# Nanobody design against a YCII-related domain-containing protein

The surface examined on the target, a bacterial YCII-related domain-containing protein, comprised a helical stretch and the neighboring strands and loops. The binder was a 125-residue nanobody (VHH) with three variable loops, CDR1 to CDR3. All structures and binding outcomes were computed, and none was measured experimentally.

Target sequence: MPVYVITYEHPNEAGWHEHLGPHIDWLRAQLSDGSLLASGPLTDASQKEALLIINAPDRTVLDTLIRKDPYATEGLIENMVVREWDPIFGAFNEHSSMPG

Starting nanobody: QVQLVESGGGSVQAGGSLRLSCAASGYNFRIFYAGWFRQAPGKEREGVAALSSSYGSTYYADSVKGRFTVSLDNAKNTVYLQMNSLKPEDTALYYCAAYIIILPPGGQNTLDEYWGQGTQVTVSA

Residues were numbered sequentially along each chain, not by an antibody scheme. Every change was made in the binder, which initially could not be placed reliably on the target.

## Trial 1: Y55V + D112K

Neither Y55 in CDR2 nor D112 in CDR3 had assignable contacts. Adopting Y55V + D112K was predicted to weaken the hold on the target, so the starting design was kept. The variant also lacked a defined position, leaving the cause unknown.

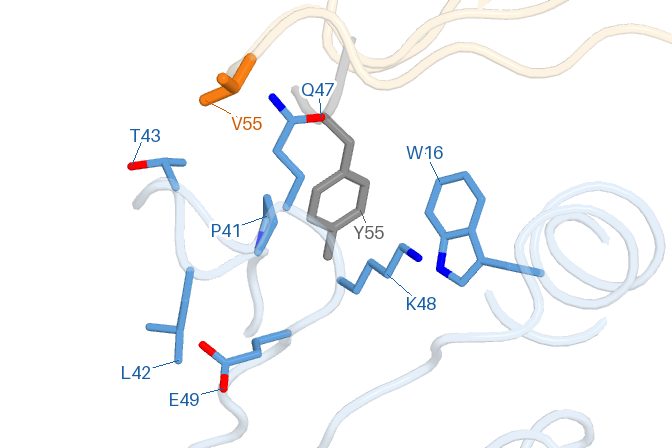
Y55V with target W16, P41, K48 and E49, showing the old side chain in gray, the new one in orange and target residues in blue. Here and below, any dashes link polar atoms that lie close in one sampled model; the text counts only contacts that most of the models share.

## Trial 2: A50S

This change added a hydroxyl to CDR2 residue A50, which had no known partner. With A50S, the nanobody was expected to bind more loosely, and the change was dropped. No dependable contacts emerged to explain why.

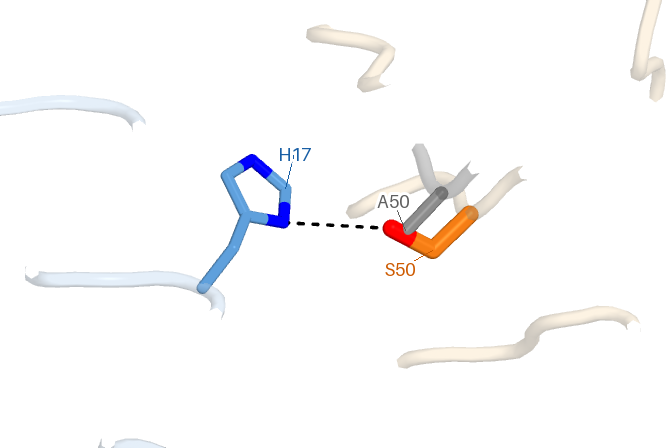
A50S with target H17.

## Trial 3: Y33R + S57V

Y33 in CDR1 became positively charged and S57 in CDR2 nonpolar; neither had established contacts. Relative to the starting design, the pair appeared in the prediction to disfavor complex formation and was discarded. Placement stayed uncertain, and the two effects could not be separated.

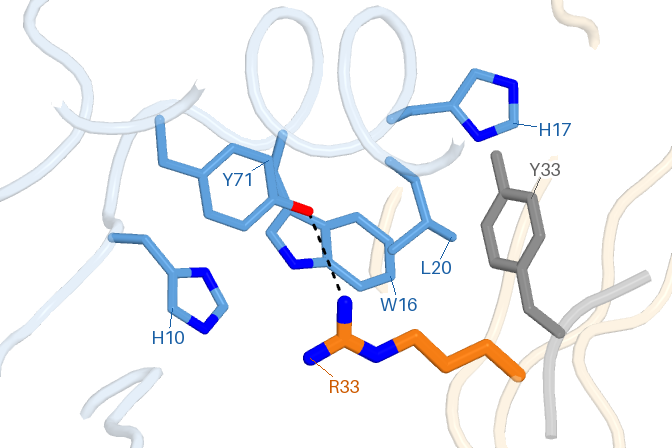
Y33R with target W16, H17 and L20.

## Trial 4: Y55V + S57R + L111I

These changes replaced Y55 and S57 in CDR2 and L111 in CDR3, all without known partners. Compared with the starting design, the variant showed a loss of predicted affinity and was set aside. No reliable interface was available to interpret.

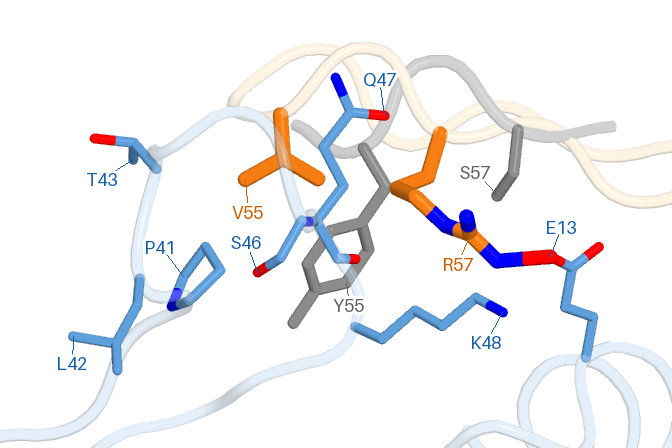
Y55V + S57R with target E13, P41, L42 and K48.

## Trial 5: L111I

L111 in CDR3, still without assigned contacts, was exchanged for its β-branched isomer. The L111I variant was predicted to gain affinity and became the best design so far.

The binder now occupied a defined position, with I111 resting against target I24 and its backbone hydrogen-bonded to target R28. Isoleucine's shape probably fitted this helical patch better. By inference, the loss in trial 4 arose from one or both CDR2 changes.

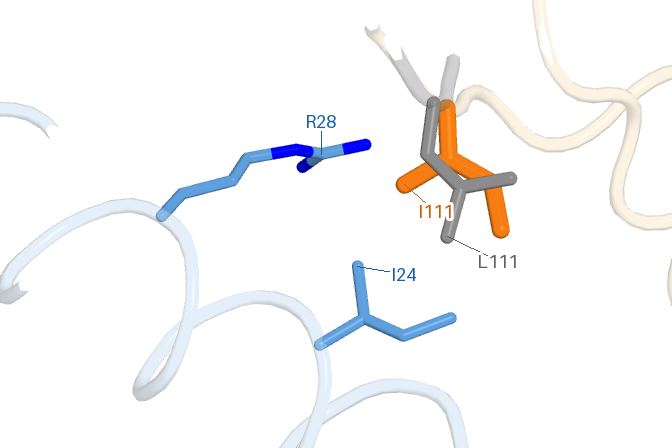
L111I with target I24 and R28.

## Trial 6: Y55Q + S57Y

Binder Y55 lay against target H10, W16, P41, K48 and E49, hydrogen-bonding to H10 and the E49 backbone. Binder S57 only grazed target E13 and K48. The variant was modelled as a far worse binder than the best design so far and was rejected. Its placement became uncertain, perhaps because glutamine could not replace the ring's broad packing, or because tyrosine crowded position 57.

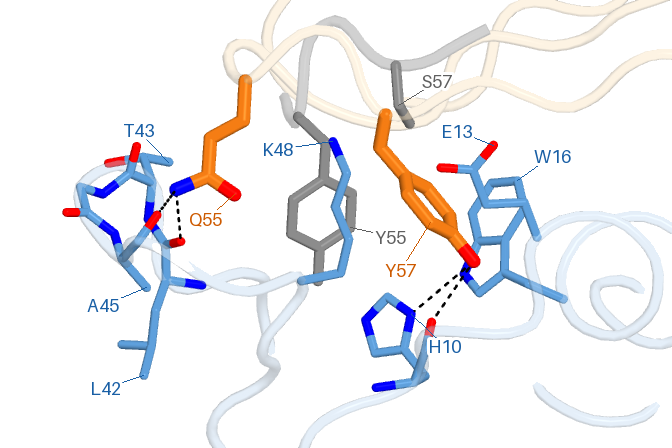
Y55Q + S57Y with target H10, E13, W16 and K48.

## Trial 7: Y55R + Y99H

Binder Y55 occupied the patch around target P41, while Y99 in CDR3 covered target L20, G21 and I24. Adopting Y55R + Y99H was predicted to weaken binding greatly, so both tyrosines stayed. No stable placement was found; more polar side chains may have suited either patch poorly.

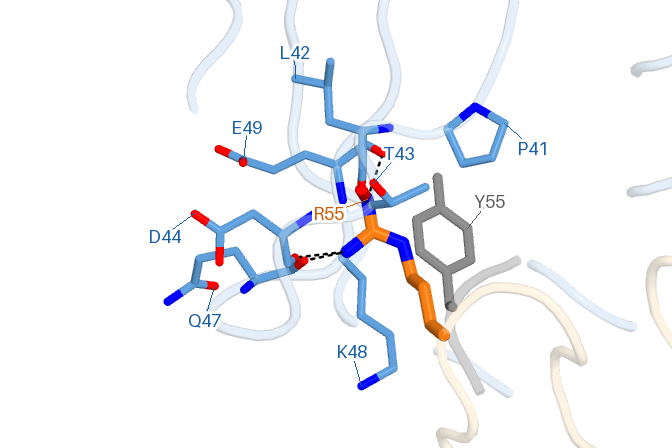
Y55R with target P41, L42, K48 and E49.

## Trial 8: S52D + N109S

S52 in CDR2 touched target W16, whereas N109 in CDR3 made no consistent contact. With S52D + N109S, the nanobody was expected to bind more tightly, and both changes were carried forward.

D52 stayed against target W16 and formed a salt bridge with target K48, while S109 only brushed target L31. Binder Y55 lost its contacts with target H10 and W16 but gained a hydrogen bond to the target L42 backbone. Binder S57 and Y59 gained hydrogen bonds to target K48 and E13, respectively. The charge pairing plausibly helped, although neither change was tested alone.

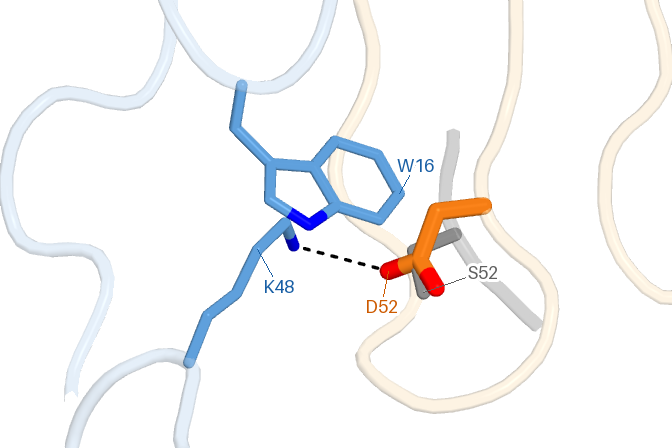
S52D with target W16 and K48.

## Trial 9: Y59T + Y99T

Y59 in CDR2 contacted target E13, W16 and H17, with a hydrogen bond to E13; binder Y99 covered target L20, G21 and I24. Relative to the best design so far, the pair was computed to disfavor complex formation strongly and was dropped. The binder's position became unresolved, possibly because threonine was too short to replace one or both rings.

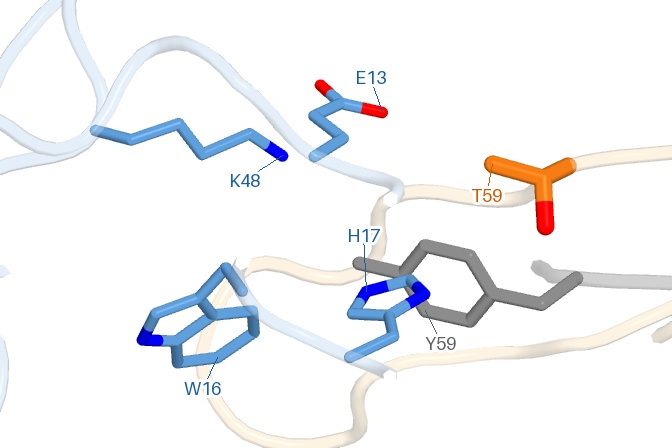
Y59T with target E13, W16 and H17.

## Trial 10: S54G + Y99F

S54 in CDR2 rested on target P41, and binder Y99 on target L20, G21 and I24. Compared with the best design so far, the variant showed a large loss of predicted affinity and was discarded. It could not be placed reliably. Glycine may have loosened CDR2, or the tyrosine hydroxyl may have mattered in a way the contacts did not reveal.

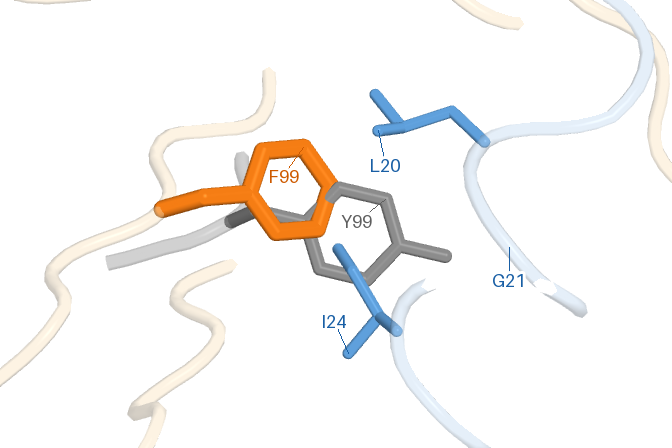
Y99F with target L20, G21 and I24.

## Trial 11: S54G + Y55W

Binder S54 and Y55 both touched target P41; Y55 also met target K48 and hydrogen-bonded to the target backbone at L42 and E49. The variant was predicted to lose much of its affinity and was not retained. No dependable interface remained. Added flexibility, added bulk or the missing hydroxyls could each have contributed.

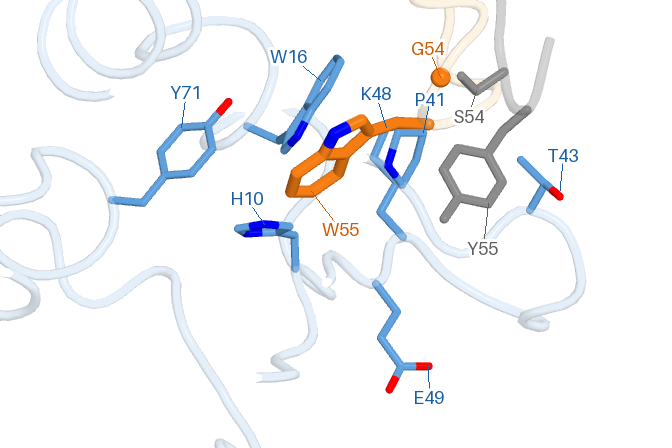
S54G + Y55W laid onto the earlier design's pose, with target H10, W16, P41 and K48.

## Trial 12: F32Y + S109T + D112I

F32 in CDR1 packed against target W16 and L20. In CDR3, S109 grazed target L31 and D112 formed a salt bridge with target R28. The variant was modelled as a far worse binder than the best design so far and was rejected. Its placement was uncertain; plausible causes were removal of the charge facing R28 and a new hydroxyl at a nonpolar contact.

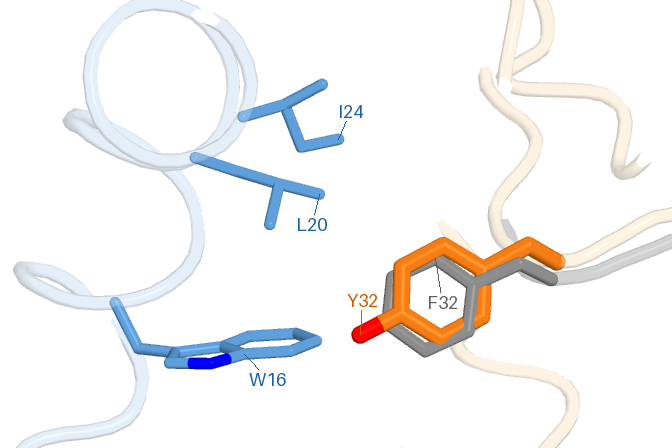
F32Y with target W16, L20 and I24.

## Trial 13: Y99I

Binder Y99 lay across target L20, G21 and I24. Adopting Y99I was predicted to loosen the hold on the target sharply, so tyrosine stayed. This change alone abolished the defined placement. Target G21, having no side chain, probably left a flat patch on the helix that a ring covered better than a short, branched group.

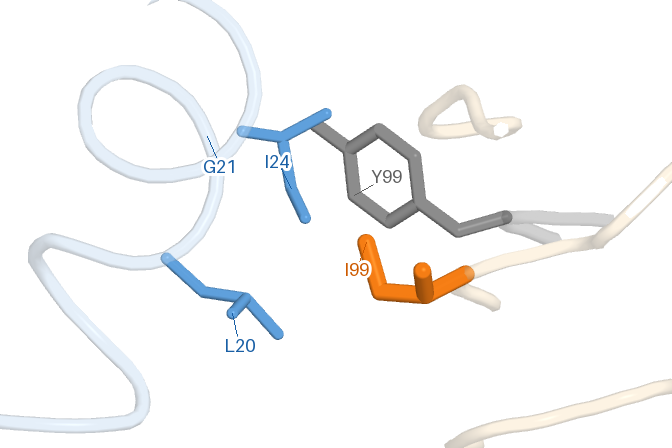
Y99I with target L20, G21 and I24.

## Trial 14: F32Y + Y55K

Binder F32 contacted target W16 and L20, while binder Y55 engaged target P41, K48 and the nearby backbone. With F32Y + Y55K, the nanobody was expected to bind far more loosely, and neither change was kept. Contacts could no longer be assigned. Lysine may have been repelled by target K48, although F32Y could also have contributed.

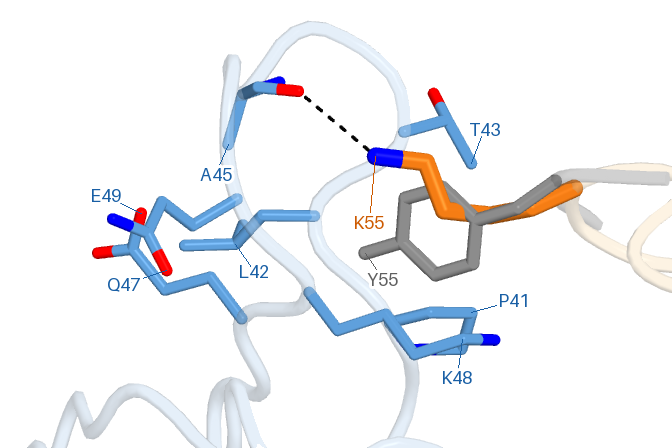
Y55K with target P41, K48 and E49.

## Trial 15: F32I + S54T + Y55P

These changes replaced binder F32, facing target W16 and L20, and binder S54 and Y55, both beside target P41. Relative to the best design so far, they were computed to disfavor complex formation strongly and were dropped. The position was unresolved, perhaps because aromatic packing was lost or proline distorted CDR2.

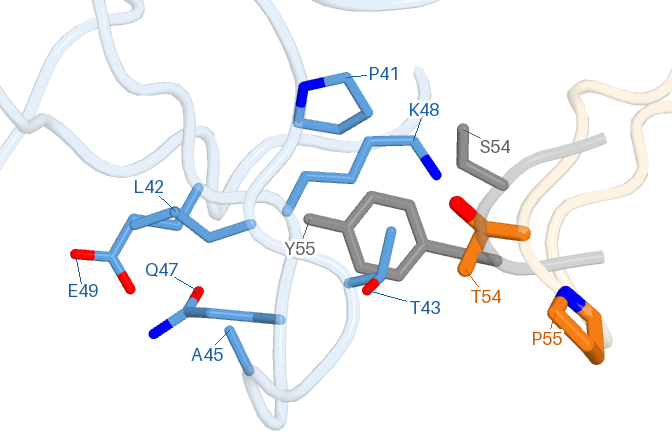
S54T + Y55P laid onto the earlier design's pose, with target P41, L42, K48 and E49.

## Trial 16: S54V + Y55W + Y59M

In CDR2, S54 touched target P41, Y55 engaged target P41, K48 and the backbone, and Y59 contacted target E13, W16 and H17. Compared with the best design so far, the variant showed a gain in predicted affinity and replaced it.

V54 stayed on target P41, while W55 spanned target H10, W16, P41 and K48 without tyrosine's backbone hydrogen bonds. M59 touched only target H17. Binder S57 exchanged its hydrogen bond to target K48 for bonds to target E13 and H17. Binder D52 lost its salt bridge, and binder Y99 its contact with target L20.

Broader packing by tryptophan may have offset these losses. Since Y55W had fared poorly beside glycine in trial 11, any benefit apparently depended on the accompanying residues.

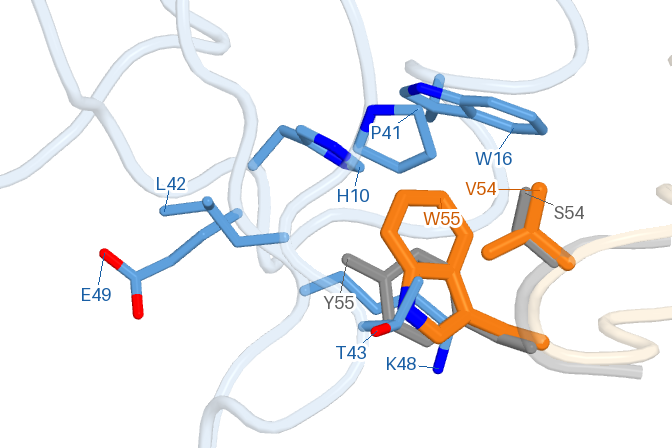
S54V + Y55W with target H10, W16, P41 and K48.

## Trial 17: Y33R + Y99F + D112S

Binder Y33 packed against target W16, H17 and L20 and hydrogen-bonded to H17. Binder Y99 covered target G21 and I24, and binder D112 paired with target R28. The variant was predicted to lose substantial affinity and was not adopted.

The complex remained defined. R33 touched target H17 and L20 and bonded to the H17 backbone, but missed W16. F99 covered target L20, G21 and I24, and S112 made only a hydrogen bond to target R28. Binder I111 no longer packed against R28, and binder S57 touched target E13 without bonding. The lost W16 contact and salt bridge were plausible causes, though neither was isolated.

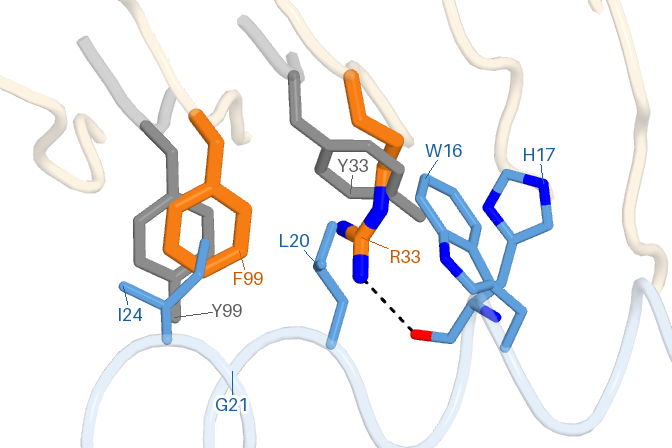
Y33R + Y99F with target W16, H17, L20, G21 and I24.

## The final design and what the predictions favored

The best design overall came from trial 16 and carried S52D + S54V + Y55W + Y59M + N109S + L111I. It was predicted to bind far better than the starting nanobody, through a confidently modelled interface.

Final nanobody: QVQLVESGGGSVQAGGSLRLSCAASGYNFRIFYAGWFRQAPGKEREGVAALDSVWGSTMYADSVKGRFTVSLDNAKNTVYLQMNSLKPEDTALYYCAAYIIILPPGGQSTIDEYWGQGTQVTVSA

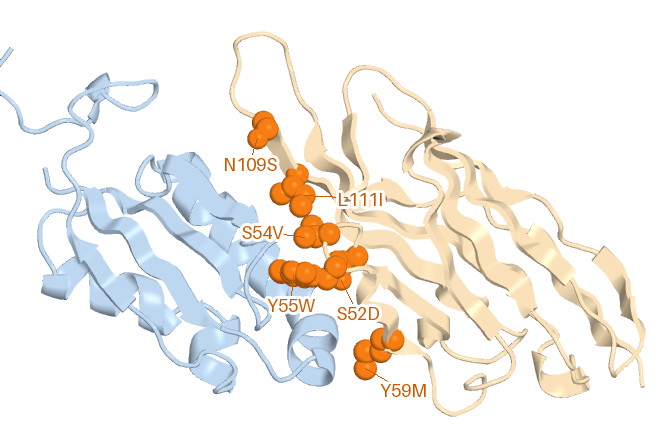
The final complex, with the target in pale blue, the binder in pale orange and side chains that differ from the start as orange spheres.

The predictions favored aromatic cover for the target's helical face: binder F32 and Y33 over target W16 and L20, and binder Y99 over target G21 and I24. Further along, they favored isoleucine at binder position 111 against target I24 and R28, with acidic D112 paired to R28 and binder Q108 resting on target L31. Of these preferences, only those at positions 99 and 111 were tested by single changes.

In CDR2, the favored arrangement placed a large aromatic at position 55 against target P41 and K48, best as tryptophan together with V54 and M59. Binder D52 lay against target W16, and the small, polar S57 bonded to target E13 and H17.

The clearest interface change to avoid was replacing the Y99 ring with isoleucine. Combined changes also argued, less directly, against glycine at binder position 54, nonaromatic residues at 55, tyrosine at 32, arginine at 33 and loss of the negative charge at 112.